# Designing a nanobody against ribosomal protein uL29

The target is bacterial large ribosomal subunit protein uL29.

Target sequence: MKASEARNKTVDELREELLNLRREQFNLRMQQGTGQLAKPAQVKVARRAIARIKTVLNEMAKAGNKA

Starting nanobody, numbered sequentially along the chain: QVQLQESGGGLVQAGGSLRLSCAASGRTSGIHVMGWYRQAPGKERELVATIYRLGLSEYADSVRGRFTIARDNAKNTVYLQMNSLNPEDTAVYYCNANVFNPATGSYEEYWGQGTQVTVSS

Co-folded model of the target and the binder:
């Protein structure tokens, strides 16, 4: 996701997506020690998605604070 | 239950372009993430691109800059625009969706039947 695309979303929408991503991440971790094989790409995708949303939320918080 | 139907595959010459579509039907309100995977003969299925509900996307390194994934939430459809195709992109392309099931608190994975993409030199 590009920063411009994320900035078209509300803080509430971004926080909701972050919750959904953390739930996905938990689900992937629970599957990891069983016969649910070979999802390293999905784990990496979820991690990167979480980091990107956190960056955007932080940028939005800084923009509000730099008055 | 969610059903996924791919379309848009075919034969194209190297350097050409194709656009794949995947339409979701059924209980689509819980779809969290959709994506494309591909499987070439004799190889394992590999992730190509994913897109989340708000438009956040990720790509495999081998397709970054050439492929673009987009999602139309109103139509429950995801698209894969494939540009600058080369013979190594030849594979069956599968649509994938992960759907949150509130009854179990877990994600359920769904796959389409696949669409063949063949890139000739």
């Amino acid at each position: 996701m590009k920063a411009s695309e994320a900035r078209n979303k509300t803080v509430d929408e971004l926080r909701e997506e972050l919750l959904n991503l953390r739930r996905e991440q938990f689900n992937l971790r629970m599957q990891q020690g069983t016969g649910q094989l070979a999802k390293p790409a999905q784990v990496k995708v979820a991690r990167r998605a979480i980091a990107r949303i956190k960056t955007v939320l932080n940028e939005m918080a800084k923009a509000g604070n730099k008055a | 239950q969610v059903q996924l139907q791919e379309s848009g595959g075919g034969l194209v010459q190297a350097g050409g372009s194709l656009r794949l579509s995947c339409a979701a039907s059924g209980r689509t309100s819980g779809i969290h993430v959709m994506g494309w995977y591909r499987q070439a003969p004799g190889k394992e299925r590999e992730l190509v691109a994913t897109i989340y509900r708000l438009g956040l996307s990720e790509y495999a390194d081998s397709v970054r800059g050439r492929f673009t994934i987009a999602r139309d939430n109103a139509k429950n459809t995801v698209y894969l625009q494939m540009n600058s195709l080369n013979p190594e992109d030849t594979a069956v392309y599968y649509c994938n969706a992960n759907v949150f099931n509130p009854a179990t608190g877990s994600y359920e994975e769904y796959w389409g039947q696949g669409t063949q993409v063949t890139v000739s030199s």

Every structure and binding change here is a computed prediction, not an experimental observation.

## The CDR loops along the target's surface

Problem: Which way does the binder change Y107N shift affinity?

Solution: Downward; predicted affinity drops. In CDR3, Y107 rests against target R23, E24 and N27 and hydrogen bonds to the backbone of target N20. The asparagine variant has no reliable pose, perhaps because it lacks the ring's broad surface. The starting design remains the current lead.

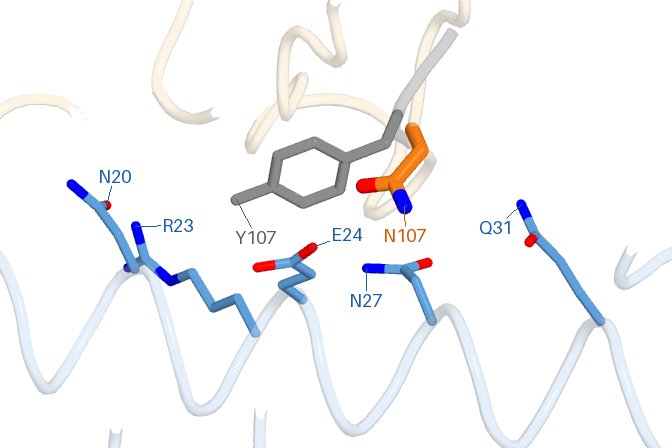
Y107N near target N20, R23, E24 and N27, with the old side chain gray, the new one orange and target residues blue. Here and below, any dashes link polar atoms that lie close in one sampled model; only those that persist from model to model count as bonds in the text.

Problem: Can I make L54Q without losing binding?

Solution: No, predicted binding falls sharply. L54 in CDR2 nestles among target K9, E13, L14 and E17. With glutamine, the binder's placement is uncertain. This patch may prefer a nonpolar partner, since even its charged residues have hydrocarbon stems.

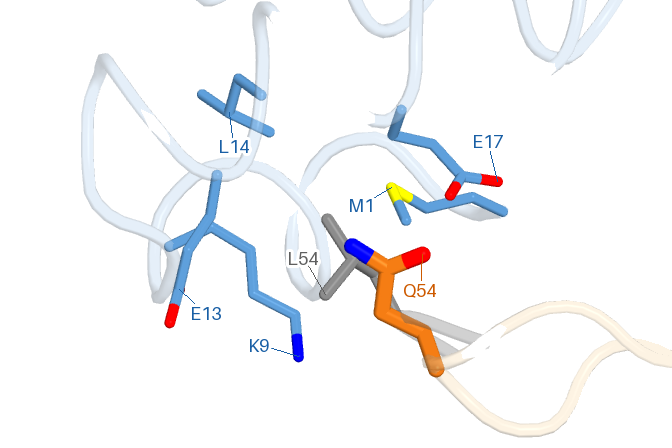
L54Q beside target K9, E13, L14 and E17.

Problem: What is the net effect of Y52F?

Solution: A large predicted loss. The binder's Y52, in CDR2, contacts target L21, E24, V45 and A49 and hydrogen bonds to that glutamate. Phenylalanine lacks only the hydroxyl, yet yields no dependable pose, suggesting that this polar tip matters greatly.

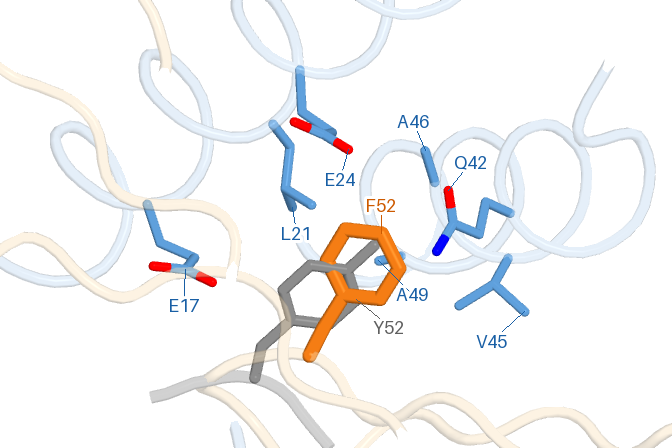
Y52F among target L21, E24, V45 and A49.

Problem: In which direction does Y107D move affinity?

Solution: Affinity is expected to drop. Aspartate removes the ring lying across target R23, E24 and N27 and might be repelled by the glutamate, although the modelled complex is too uncertain to show this.

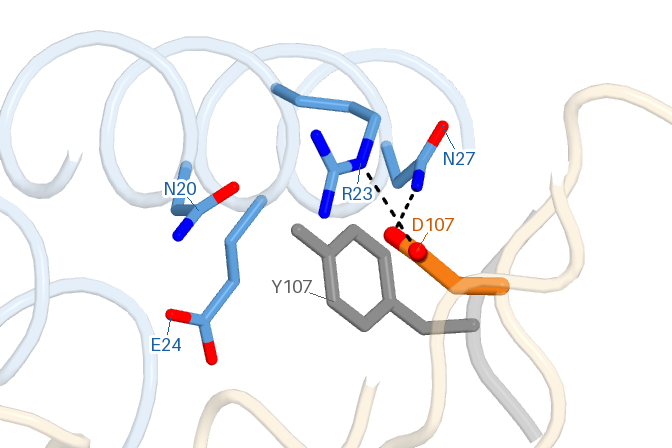
Y107D beside target N20, R23, E24 and N27.

Problem: Can I order E109I without worrying about binding?

Solution: No, a steep drop is predicted. E109 in CDR3 forms a salt bridge with K39 in a target loop. Isoleucine cannot pair with that charge, which may explain why the variant has no convincing placement.

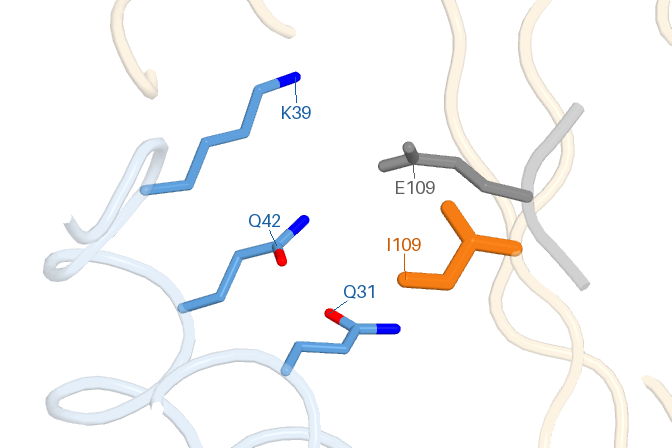
E109I near target Q31, K39 and Q42.

## Around the target's arginines

Problem: What do E58D and F100Y together do to binding?

Solution: They bring a predicted gain, and both enter the current lead. In CDR2, the shorter D58 keeps the contact with target V45 and the salt bridge to target R48, though it no longer lies against that arginine. In CDR3, Y100 touches target R23 as phenylalanine does. Binder T50 now meets target V45, and binder S57 forms a backbone hydrogen bond with target M1. CDR2 may sit closer, but neither change can be credited alone.

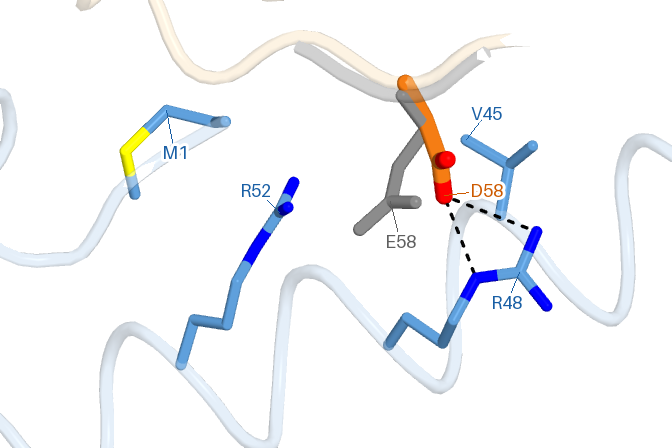
E58D with target M1, V45, R48 and R52.

Problem: Which way does Y107F shift affinity?

Solution: Upward; computed affinity rises, and F107 joins the current lead. The hydrogen bond to target N20 goes, but the ring still covers target R23, E24 and N27, while binder D58 gains a salt bridge to target R52. Here the ring appears to matter more than the hydroxyl.

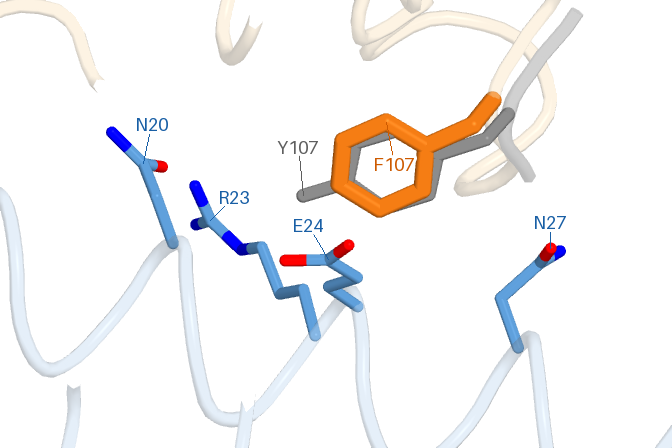
Y107F beside target N20, R23, E24 and N27.

Problem: Can I combine D58N and F107L without sacrificing binding?

Solution: No, modelled binding is far weaker. The binder's neutral N58 still touches target V45 but loses the salt bridges to target R48 and R52. Binder L107 misses target N27, and binder T50 leaves target V45. Lost charge and reduced coverage could both contribute.

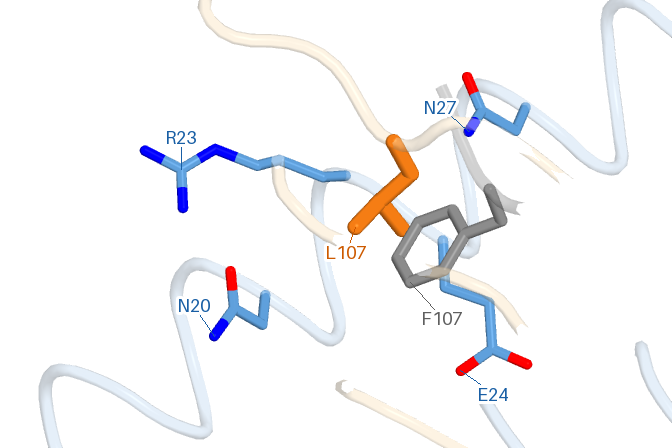
F107L beside target N20, R23, E24 and N27.

## The target's K39 loop and N-terminus

Problem: What is the net effect of E109D?

Solution: A predicted gain, so D109 is carried into the current lead. Aspartate keeps the salt bridge to target K39 and also presses against its side chain. Binder Y37 and W111, in the framework, now touch that lysine, and N96 in CDR3 hydrogen bonds to it. The shorter acid seems to draw the lysine into a snug pocket.

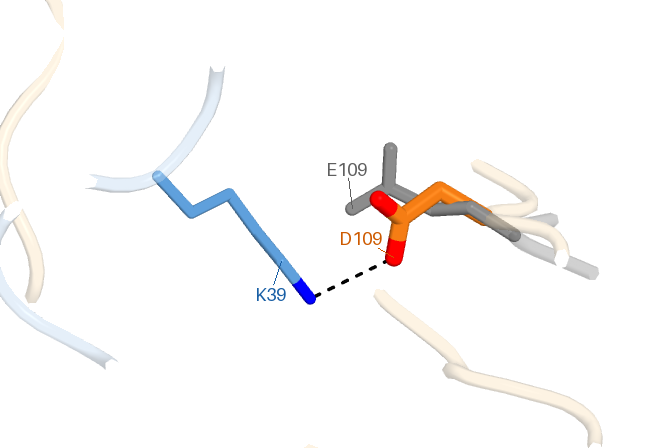
E109D next to target K39.

Problem: Where does D109Y take affinity?

Solution: Far downward, by prediction. Tyrosine hydrogen bonds to target Q31 but gives up target K39, which also loses its contacts with binder Y37 and N96. Binder Y52 loses a hydrogen bond it makes to target Q42 in the current lead. The acid appears to organize a wider network.

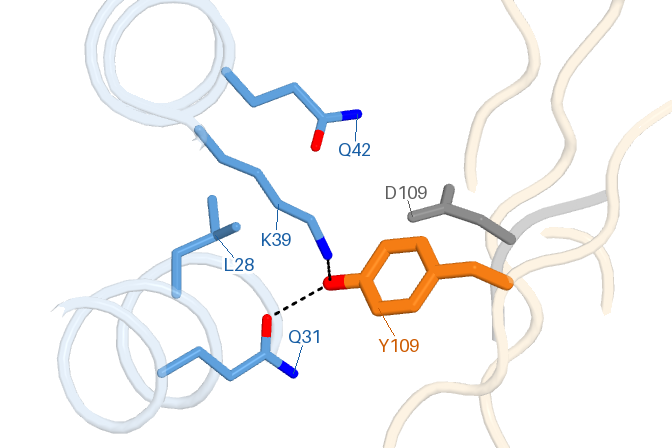
D109Y among target L28, Q31, K39 and Q42.

Problem: Can I order V33P with L56I and keep binding intact?

Solution: No, expect a large loss. In CDR1, either residue at 33 only grazes target E24 and Q42, but neighboring binder H32 loses its hydrogen bond to target E24. In CDR2, I56 retains target M1, A49 and I53 while losing target R52. Proline's rigidity or isoleucine's branching near the backbone could be responsible.

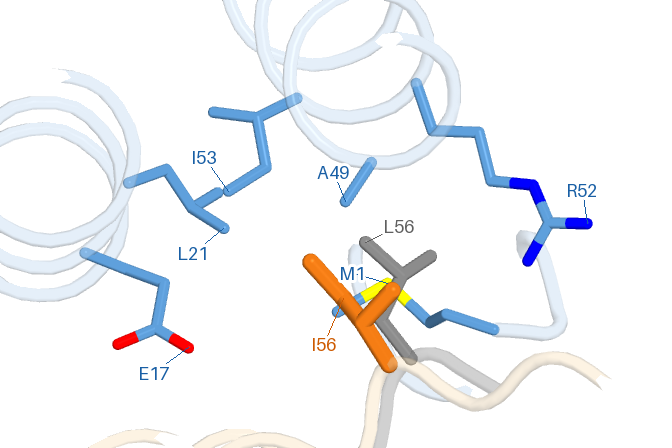
L56I among target M1, A49, R52 and I53.

Problem: What is the net result of G55F plus D109E?

Solution: A loss in predicted binding. G55 in CDR2 brushes target M1, whereas phenylalanine finds no lasting contact, and binder L56 loses that methionine. Binder E109 still touches and pairs with target K39. Undoing the earlier shortening probably costs something, and replacing flexible glycine may too.

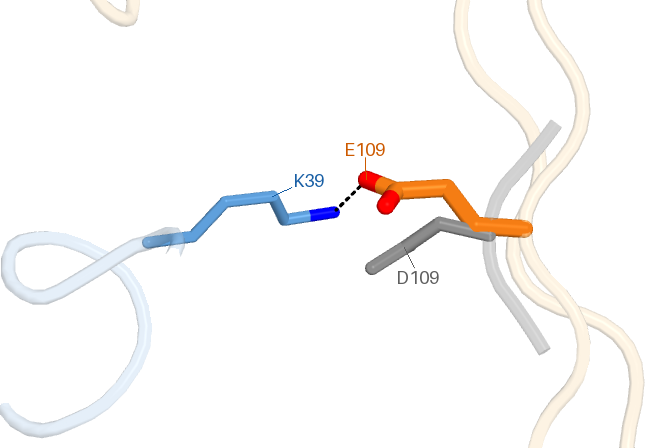
D109E next to target K39.

Problem: Which way does N96L move affinity?

Solution: Sharply down, in the model. Leucine cannot make asparagine's hydrogen bond to target K39 and finds no stable partner. Binder Y37, D109 and W111 also stop packing against the lysine, suggesting that N96 helps hold it in place.

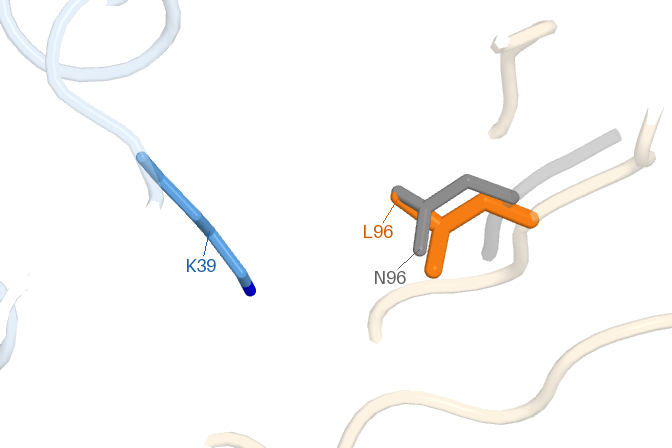
N96L near target K39.

Problem: Can I introduce N96Y and D109W at no cost to binding?

Solution: No, binding is predicted to drop. Both rings touch target Q42, which gains hydrogen bonds from binder Y96 and Y37 but loses the one from binder Y52. Target K39 contacts the tryptophan, yet loses its salt bridge, its hydrogen bond and its packing with binder Y37. The new contacts seem to compensate only partly.

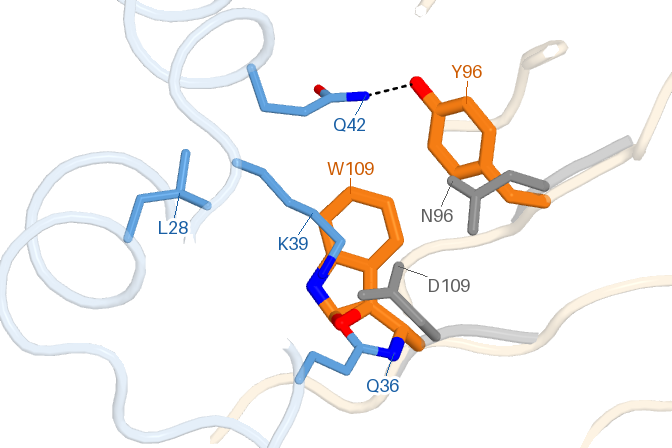
N96Y and D109W with target L28, Q36, K39 and Q42.

## CDR2 and the target's helices

Problem: What is the net effect of R53N with L54V?

Solution: A predicted loss. Binder position 53 only skims the target before and after. The smaller V54 keeps target E17 and reaches target K9, but loses target E13 and L14. Poorer packing is a plausible cause, though this step does not separate the changes.

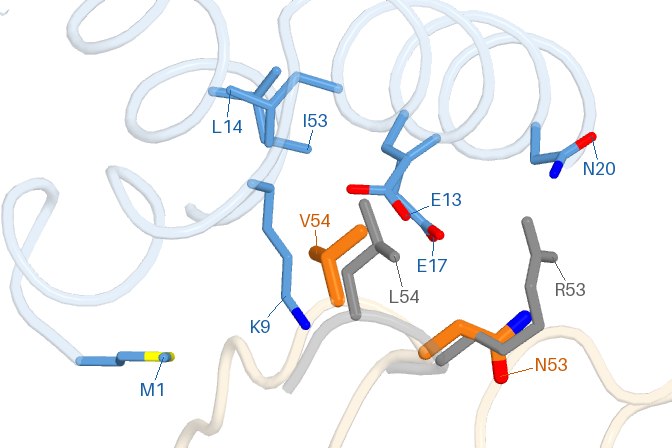
R53N and L54V near target K9, E13, L14 and E17.

Problem: In which direction do Y52R and R53I shift affinity?

Solution: Predicted affinity plunges, with no trustworthy pose to inspect. Binder R53 only grazes target E16 and E17, while binder Y52 is deeply engaged. Arginine may fit poorly among the target's nonpolar L21, V45 and A49, but either change could contribute.

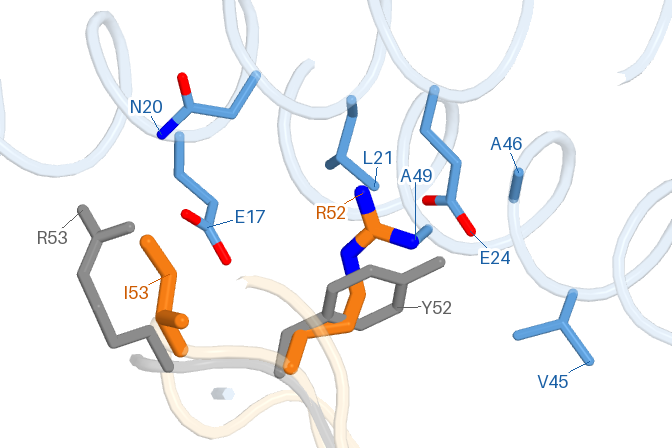
Y52R and R53I, laid onto the earlier design's pose, near target E17, L21, E24, V45 and A49.

Problem: Can I make G55P and L56Q without weakening binding?

Solution: No, a large drop is predicted, and the binder's position is unresolved. Binder G55 hardly meets the target, but L56 contacts target M1, A49, R52 and I53. Proline may distort the loop, and polar glutamine may suit that largely nonpolar patch poorly.

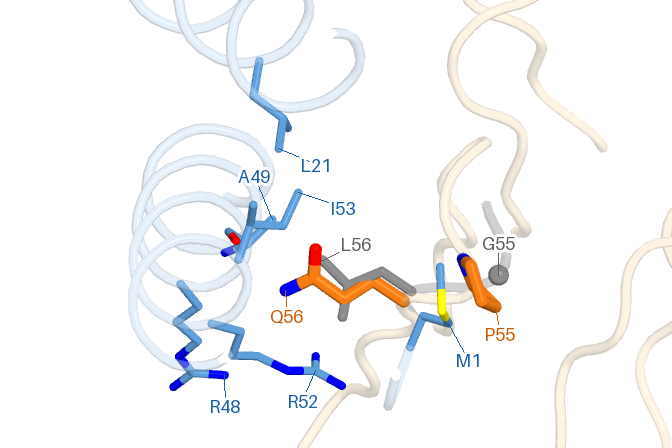
G55P and L56Q, laid onto the earlier design's pose, near target M1, A49, R52 and I53.

Problem: What does L54W do to binding overall?

Solution: It lowers computed binding. Tryptophan keeps target E17 but trades target E13 and L14 for L21, while binder L56 loses target M1 and I53. The bulky ring seems to disturb nearby packing.

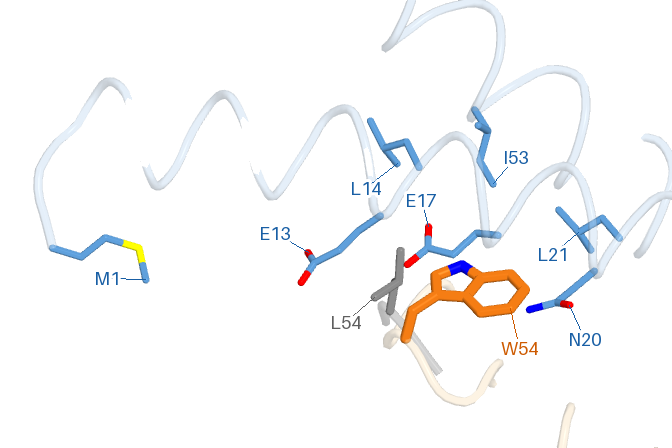
L54W among target M1, E13, L14, E17, L21 and I53.

Problem: Which way does Y52N shift affinity?

Solution: Steeply downward, by prediction, and no clear pose emerges. Asparagine is probably too short to reproduce tyrosine's hydrogen bonds to target E24 and Q42 or its packing against target L21, V45 and A49.

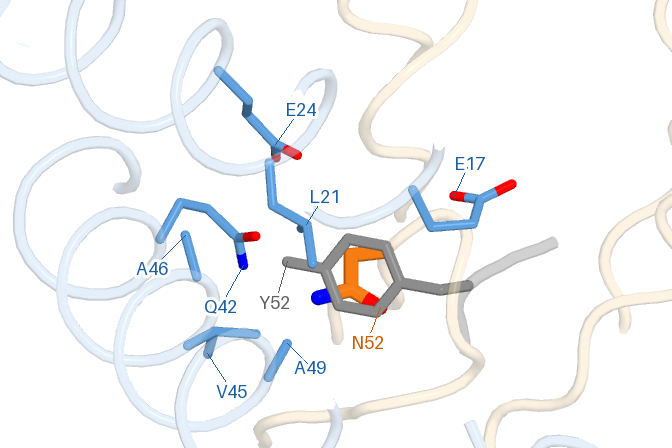
Y52N among target L21, E24, Q42, V45 and A49.

## The whole interface

The best design carries E58D, F100Y, Y107F and E109D. It is predicted to bind far better than the starting nanobody, with moderate confidence in the modelled interface.

Final sequence: QVQLQESGGGLVQAGGSLRLSCAASGRTSGIHVMGWYRQAPGKERELVATIYRLGLSDYADSVRGRFTIARDNAKNTVYLQMNSLNPEDTAVYYCNANVYNPATGSFEDYWGQGTQVTVSS

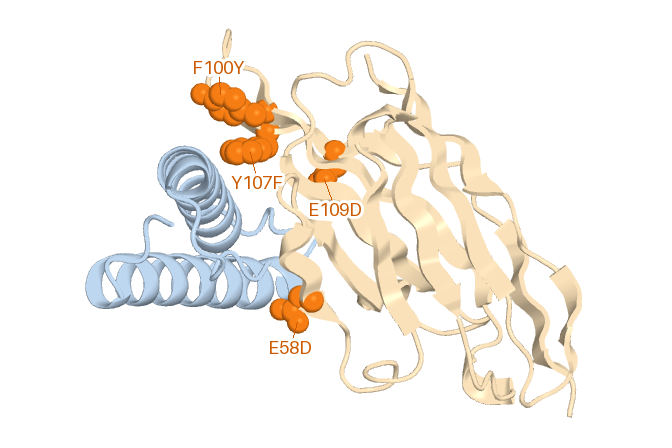
The final complex, with the target pale blue, the binder pale orange and side chains that differ from the start as orange spheres.

Along the target's helices, the predictions favor tyrosine at binder position 52, with its ring on nonpolar surface and its hydroxyl reaching target E24 and Q42. They favor leucine at binder 54 over polar or bulky replacements. Binder G55 and L56 are worth keeping, although they are only altered in paired changes. At binder 107, an aromatic ring suits the stretch across target R23, E24 and N27, with phenylalanine preferred and small polar residues disfavored.

The predictions also favor short acids facing the target's positive charges. Binder D58 pairs with target R48, though its benefit is not separated from that of binder Y100. Binder D109 holds target K39 with help from binder N96, Y37 and W111. Avoid removing those acids, stripping the hydrogen-bonding groups from binder Y52 or N96, or filling the lysine's pocket with large rings.